Researcher: The target is rat serine protease inhibitor Kazal-type 6: QGGQDKRGWITRSEGRFPGKGVLRHRLFQINCGEFRDPKVFCTRESDPLCGSDGQTYGNKCAFCKALEKSSGKINLKHRGKC

The starting antibody Fv, numbered sequentially along each chain, is: VH: QVQLQESGPGLVKPSETLSLTCTVSGFSVSDDELHWVRQAPGKGLEWLGVIYWGRKTIYNTPFTSRLTISVDTSKNQFSLKLSSVTAADTAVYYCARDDGFIILHWGQGTLVTVSS VL: EIVLTQSPDFQSVTPKEKVTITCRASQSVDFSLHWYQQKPDQSPKLLIKHADDLESGIPSRFSGSGSGTDFTLTINSLEAEDAATYYCQQSNSYPLTFGQGTKLEIK

This is the structural model for those sequences.
């Protein structure tokens, strides 16, 4: 489940699993708010997030822009570096 | 598929304006952070500035009065103009694409010499 | 402005030996420190992102470590093709800045 941010995420049902019927992880959603608009300027302060694509994003703004560019295919794996 | 290519005059006279264009493919100039970086012969890399998603520009402090970065969305290009050049502005100029706060894709660079 | 200071400026090294290059930031950049390799007449090439994340396609003899203000690029068994200049770069705040570079030559 991960820690709950004050605003930042909701629990979704899955997800996919391979491997002998093992299936579990819950995808964490993040509330991108104003950062859903790719034209909003990102400051660069470090607050890293790990995306489901295996990439570290420098902060929420960077992650949200990548999420929008992927048409929602990237999800938050966890907070912190991958 | 992502490519950036610098073009422009290789020789510029002192006091004139250095003008370069970066033609990009594989992405839109309005969808990314696009940088100019230069390197004087035998010296290190110097960040000049960025244009953010075709709108906001941020310039390195020494260049704020002389540098303009702009986009032309219809041609998928972005440009650099540096006014009042001197020999100290002789350098290889690179355009580059930022992805996720990482400057990942670079043009091949173009040498601009400032000389009478 | 965050100043990045690399050490050493220049190093001549025997093949197959381990090389360590350091980068010190004048204030914390957390993990927003990246390493580039530049060979003569070529554009910079990304090696390491976010302090320790090896870019795809880069040989595993390259590694990075550190956080905050002190960072290290390590080349474990130097190859002849590693002769190049290496730069650290911070993305934590504008203006973006590079270290002054470390030139490696292979003996």

Modeller: All structures and binding outcomes here are computed, and none has been measured.

Researcher: The first trial is heavy-chain D98E in CDR-H3, where the aspartate forms a salt bridge with target R44. How does binding shift, if at all?

Modeller: Predicted binding hardly shifts, so the starting design remains the reference. Glutamate keeps the bridge, suggesting that either acid serves here, although heavy-chain E33 loses its own bridge to that arginine.

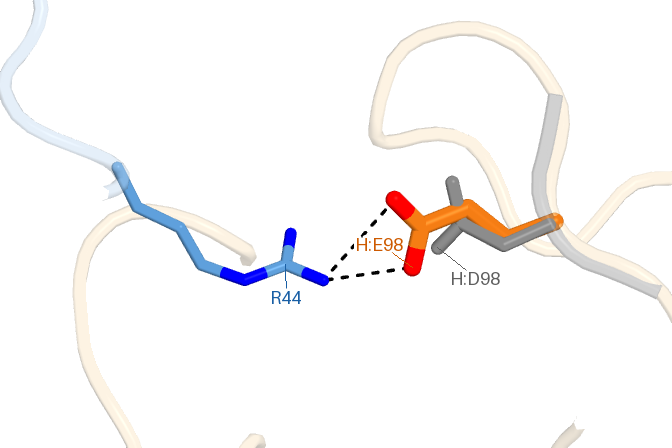
Heavy-chain D98E beside target R44, with the old side chain gray, the new one orange and target residues blue. The close-ups each come from a single predicted structure, whose polar contacts are dashed; only those that persist from model to model count as bonds in the text.

Researcher: Heavy-chain G100, also in CDR-H3, has no consistent target contact. Does G100A weaken binding?

Modeller: No, it is predicted to strengthen binding slightly, and this becomes the reference. Alanine rests against target Y57, its methyl group probably filling a small gap.

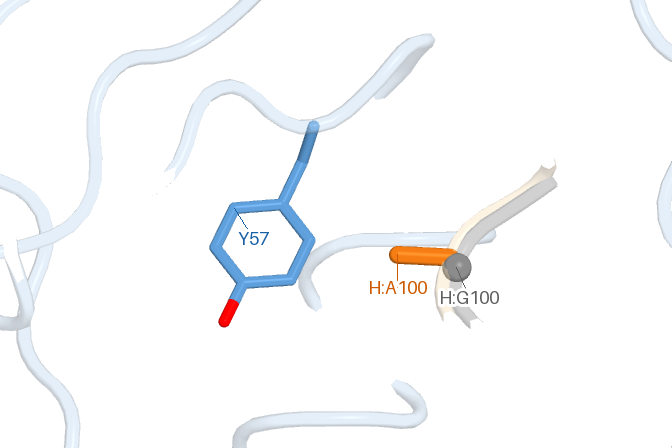
Heavy-chain G100A beside target Y57.

Researcher: Heavy-chain R55 in CDR-H2 lies against target K39. Is the R55V variant a stronger or weaker binder?

Modeller: A stronger one in the prediction, and it becomes the reference. Valine makes no lasting contact, so the gain plausibly comes from removing a positive charge beside the lysine. Nearby, heavy-chain E33 now touches target F41, and heavy-chain Y52 reaches target P38.

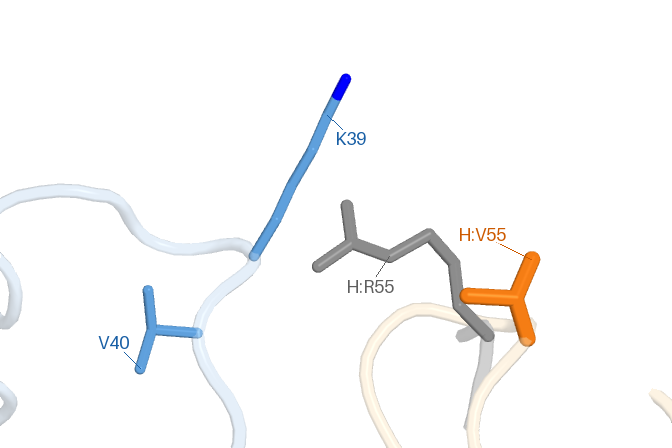
Heavy-chain R55V with target K39 and V40.

Researcher: Light-chain D52 in CDR-L2 forms a salt bridge with target K81. True or false: D52Y binds about as well as the reference?

Modeller: True, as modelled, and the reference stays. Tyrosine leans on the lysine while light-chain D53 takes over the bridge, which may compensate.

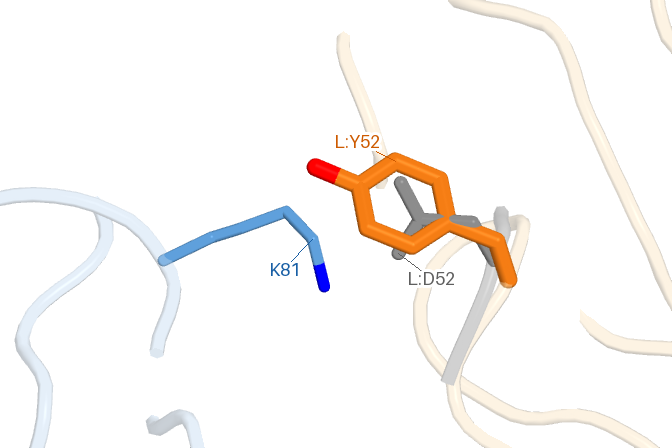
Light-chain D52Y beside target K81.

Researcher: Heavy-chain W53 in CDR-H2 covers target P38 and K39. Does W53G move binding either way?

Modeller: Predicted binding moves downward, so tryptophan stays. Glycine loses both contacts, presumably because it has no side chain to reach this target loop.

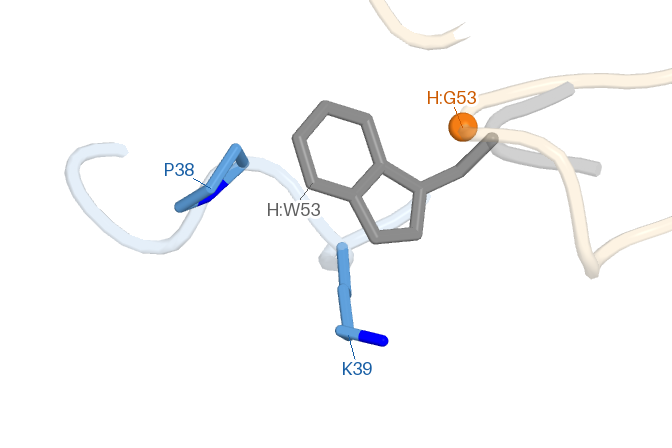
Heavy-chain W53G with target P38 and K39.

Researcher: Next is light-chain H50W/S91A. H50 in CDR-L2 hydrogen-bonds to the backbone of target T56 and, through its own backbone, to target K81. S91 in CDR-L3 only grazes target R44. Is the pair weaker?

Modeller: No, it is predicted to be slightly stronger, and both replacements enter the reference. Tryptophan keeps those bonds and also reaches target G58, while the alanine backbone bonds to target R44. Either could explain the gain.

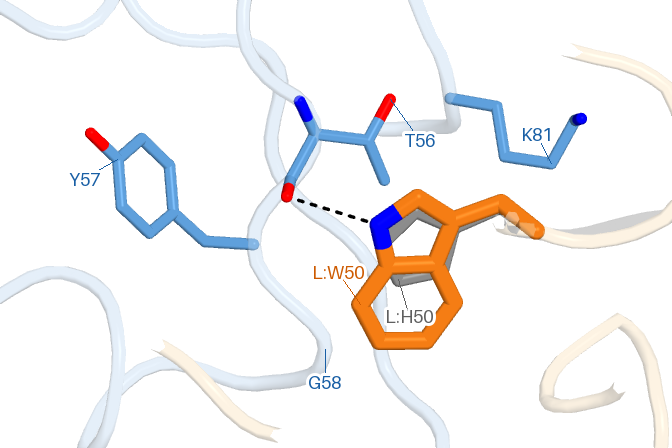
Light-chain H50W with target T56, Y57, G58 and K81.

Researcher: In this new reference, heavy-chain W53 still touches target P38 and K39. Is W53G stronger or weaker here?

Modeller: Weaker again by prediction, and it is dropped. Glycine merely brushes target K39, and heavy-chain Y52 loses its hold on target P38. A new salt bridge from heavy-chain E33 to target K65 apparently cannot compensate.

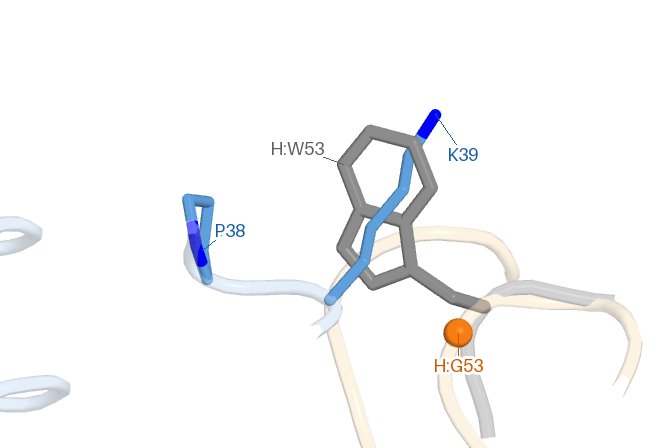
Heavy-chain W53G beside target P38 and K39.

Researcher: Now heavy-chain W53Q changes that same tryptophan, alongside light-chain D30H in CDR-L1, where aspartate hydrogen-bonds to target S46. Is it true that this variant roughly matches the reference?

Modeller: It is, in computed binding, so neither replacement is kept. Histidine touches target S46 without the hydrogen bond. Glutamine bonds to the backbone of target P38, perhaps offsetting the lost ring, though the two effects cannot be separated.

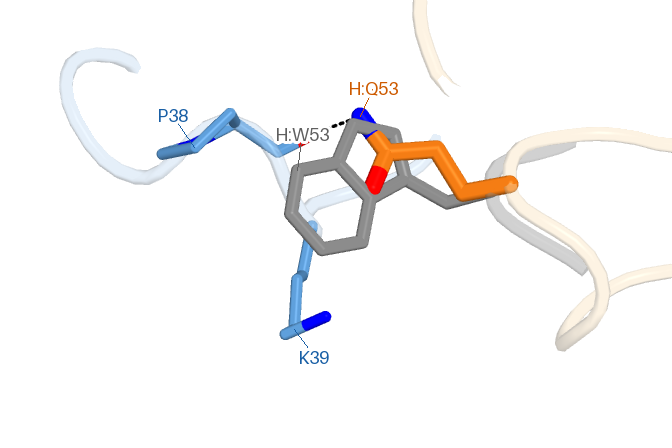
Heavy-chain W53Q with target P38 and K39.

Researcher: Heavy-chain Y52 in CDR-H2 contacts target P38, K39 and F41, and hydrogen-bonds to target K65 and the P38 backbone. Light-chain W50 meets target T56, G58 and K81. How does binding shift with heavy-chain Y52I/light-chain W50H?

Modeller: Far downward in the prediction, so the reference stands. Isoleucine retains only target F41, and histidine no longer reaches target G58. Both losses may contribute.

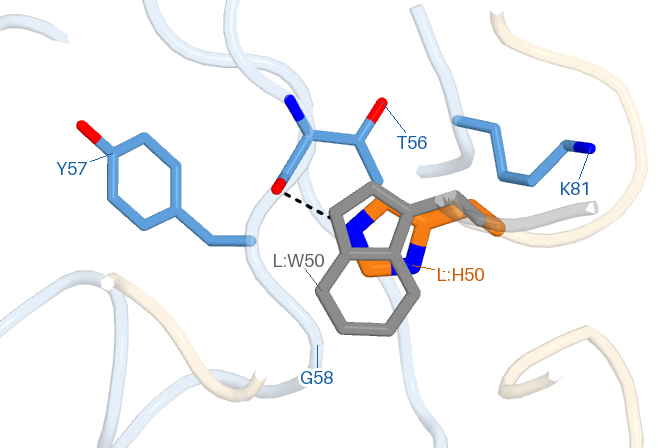
Light-chain W50H with target T56, Y57, G58 and K81.

Researcher: Does heavy-chain Y52I alone, taking that tyrosine away from the same target loop and K65, weaken binding?

Modeller: Yes, predicted binding is weaker, and tyrosine stays. Isoleucine again touches only target F41, probably because it lacks the ring's reach and the hydroxyl. The drop is smaller than with the pair, suggesting that light-chain W50 also matters.

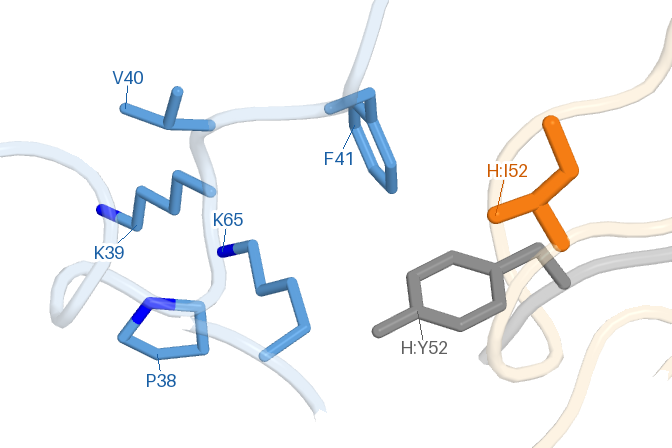
Heavy-chain Y52I with target P38, K39, V40, F41 and K65.

Researcher: Light-chain A91 bonds through its backbone to target R44. Is the reversion A91S stronger or weaker?

Modeller: Neither; modelled binding is about equal, and alanine stays. Serine makes only glancing contact with the arginine, so that bond seems dispensable. This points to light-chain H50W as the source of the earlier slight gain.

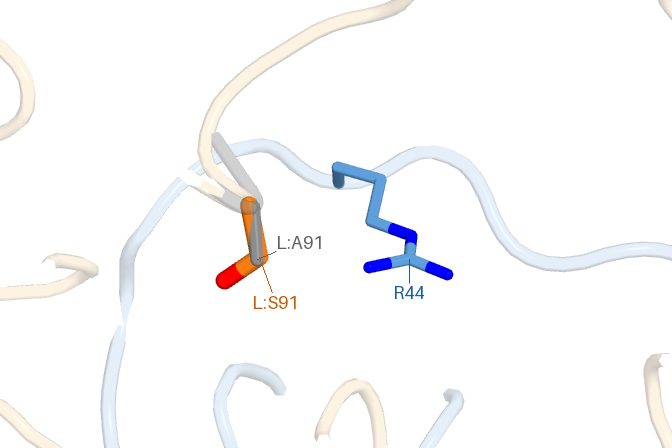
Light-chain A91S beside target R44.

Researcher: Heavy-chain D31 in CDR-H1 uses its backbone to hydrogen-bond to target K69. True or false: D31W leaves binding about level?

Modeller: True, by prediction, and it is not adopted. Tryptophan lies against target P38, E68 and K69, and heavy-chain D99 gains a salt bridge to that lysine. The contacts do not explain the lack of benefit.

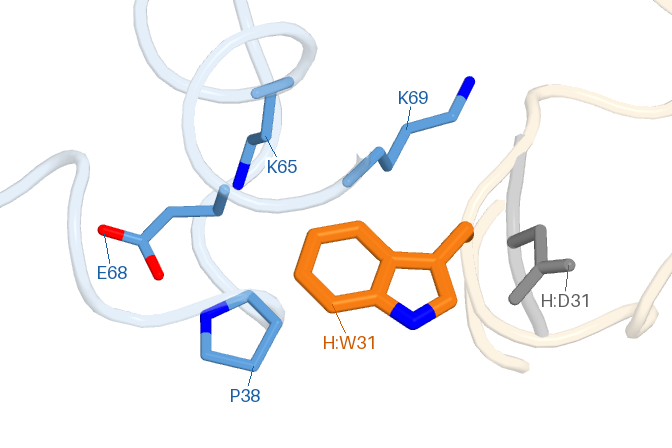
Heavy-chain D31W with target P38, K65, E68 and K69.

Researcher: What happens to binding with heavy-chain W53N, which puts a small amide in place of the ring over target P38 and K39?

Modeller: It is predicted to slip slightly, so the reference holds. Asparagine touches target K39 and bonds to its backbone, but both it and heavy-chain Y52 miss target P38. The new bond may recover part of what the ring provides.

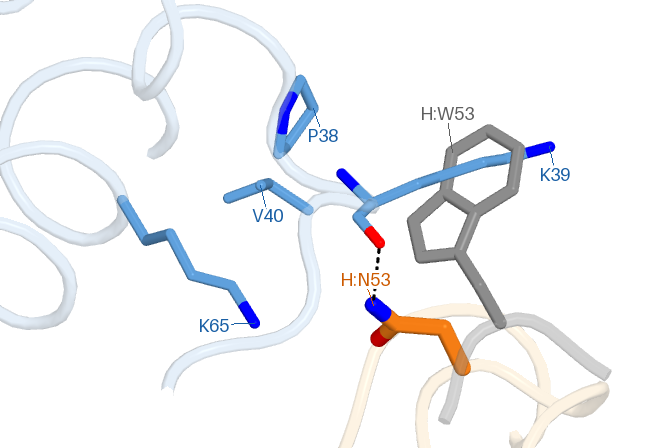
Heavy-chain W53N with target P38, K39, V40 and K65.

Researcher: Heavy-chain D99 in CDR-H3 has no persistent target contact in the reference. Does D99W make a weaker binder?

Modeller: No, computed binding is essentially unchanged, and aspartate stays. Tryptophan reaches target Q55 and Y57, but heavy-chain Y52 loses its bond to target K65 and heavy-chain W53 leaves target P38. Gains and losses may cancel.

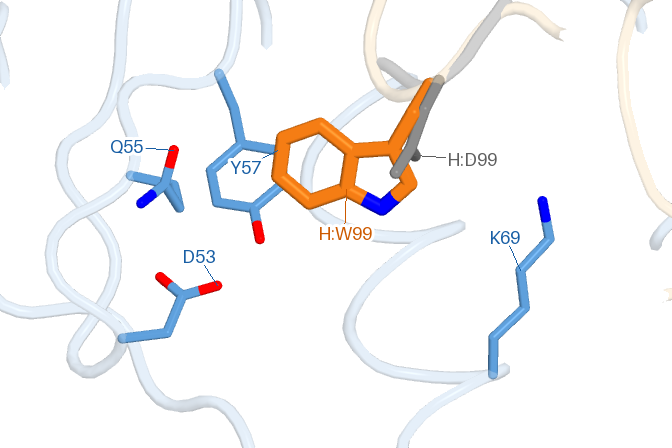
Heavy-chain D99W with target D53, Q55, Y57 and K69.

Researcher: Heavy-chain W53I/light-chain S93W changes the tryptophan over target P38 and K39, plus a CDR-L3 serine with no regular target contact. Stronger or weaker?

Modeller: Weaker, as modelled, and neither is kept. Isoleucine scarcely reaches target K39, and the new tryptophan finds no stable partner. Losing the heavy-chain ring is the likelier cause, given the glycine trials, but neither replacement is isolated.

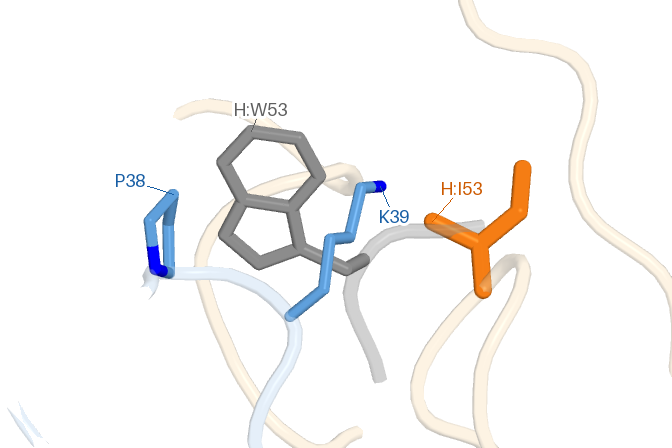
Heavy-chain W53I with target P38 and K39.

Researcher: Heavy-chain D32 in CDR-H1 forms a salt bridge with target K69. Light-chain Y94 in CDR-L3 sits against target F41 and R44, hydrogen-bonding to the arginine. True or false: heavy-chain D32Y/light-chain Y94V binds about like the reference?

Modeller: False; it is predicted to bind far worse and is set aside. The new tyrosine touches target K69 without a charge to pair with it, and valine falls out of contact. Either loss, or both, could be responsible.

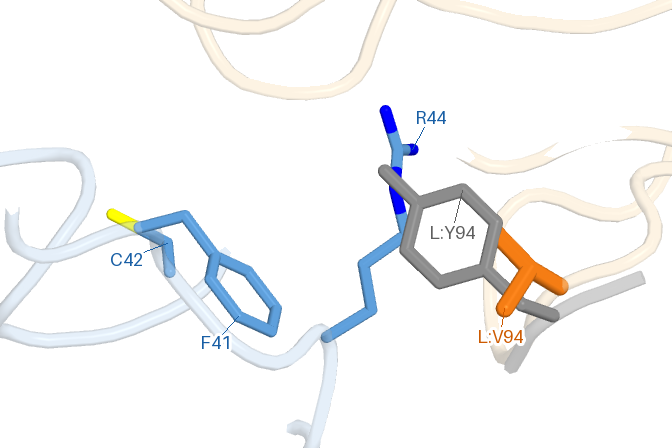
Light-chain Y94V with target F41, C42 and R44.

Researcher: Which design is best overall?

Modeller: The one carrying heavy-chain R55V/G100A and light-chain H50W/S91A. It is predicted to bind far better than the start, with a confidently modelled interface. Its sequence is: VH: QVQLQESGPGLVKPSETLSLTCTVSGFSVSDDELHWVRQAPGKGLEWLGVIYWGVKTIYNTPFTSRLTISVDTSKNQFSLKLSSVTAADTAVYYCARDDAFIILHWGQGTLVTVSS VL: EIVLTQSPDFQSVTPKEKVTITCRASQSVDFSLHWYQQKPDQSPKLLIKWADDLESGIPSRFSGSGSGTDFTLTINSLEAEDAATYYCQQANSYPLTFGQGTKLEIK

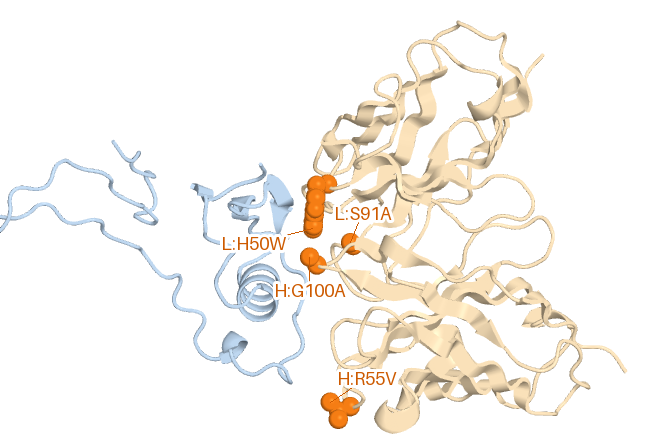
The whole final complex, with the target pale blue, the binder pale orange and side chains that differ from the start as orange spheres.

Researcher: What does this target want from a binder?

Modeller: The predictions favor aromatic side chains against its loops. Heavy-chain Y52 and W53 cover the stretch around target P38 and K39, and light-chain W50 spans target T56 and G58. Heavy-chain F101 and light-chain Y94 flank target R44, though the first is never varied and the second only in a pair. At heavy-chain 100, alanine is slightly preferred to glycine beside target Y57.

The favored design also meets this positively charged surface with acids: heavy-chain E33 and D98 at target R44, heavy-chain D32 at target K69, and the more replaceable light-chain D52 at target K81. Neutral valine suits heavy-chain 55 better than arginine, and extra bulk at heavy-chain 31 or 99 brings no predicted gain.

The predictions argue against placing a positive charge beside target K39, trading heavy-chain Y52 for isoleucine, or giving up heavy-chain D32 and light-chain Y94 together. They also discourage shrinking heavy-chain W53, especially to a side chain that cannot hydrogen-bond to the target backbone.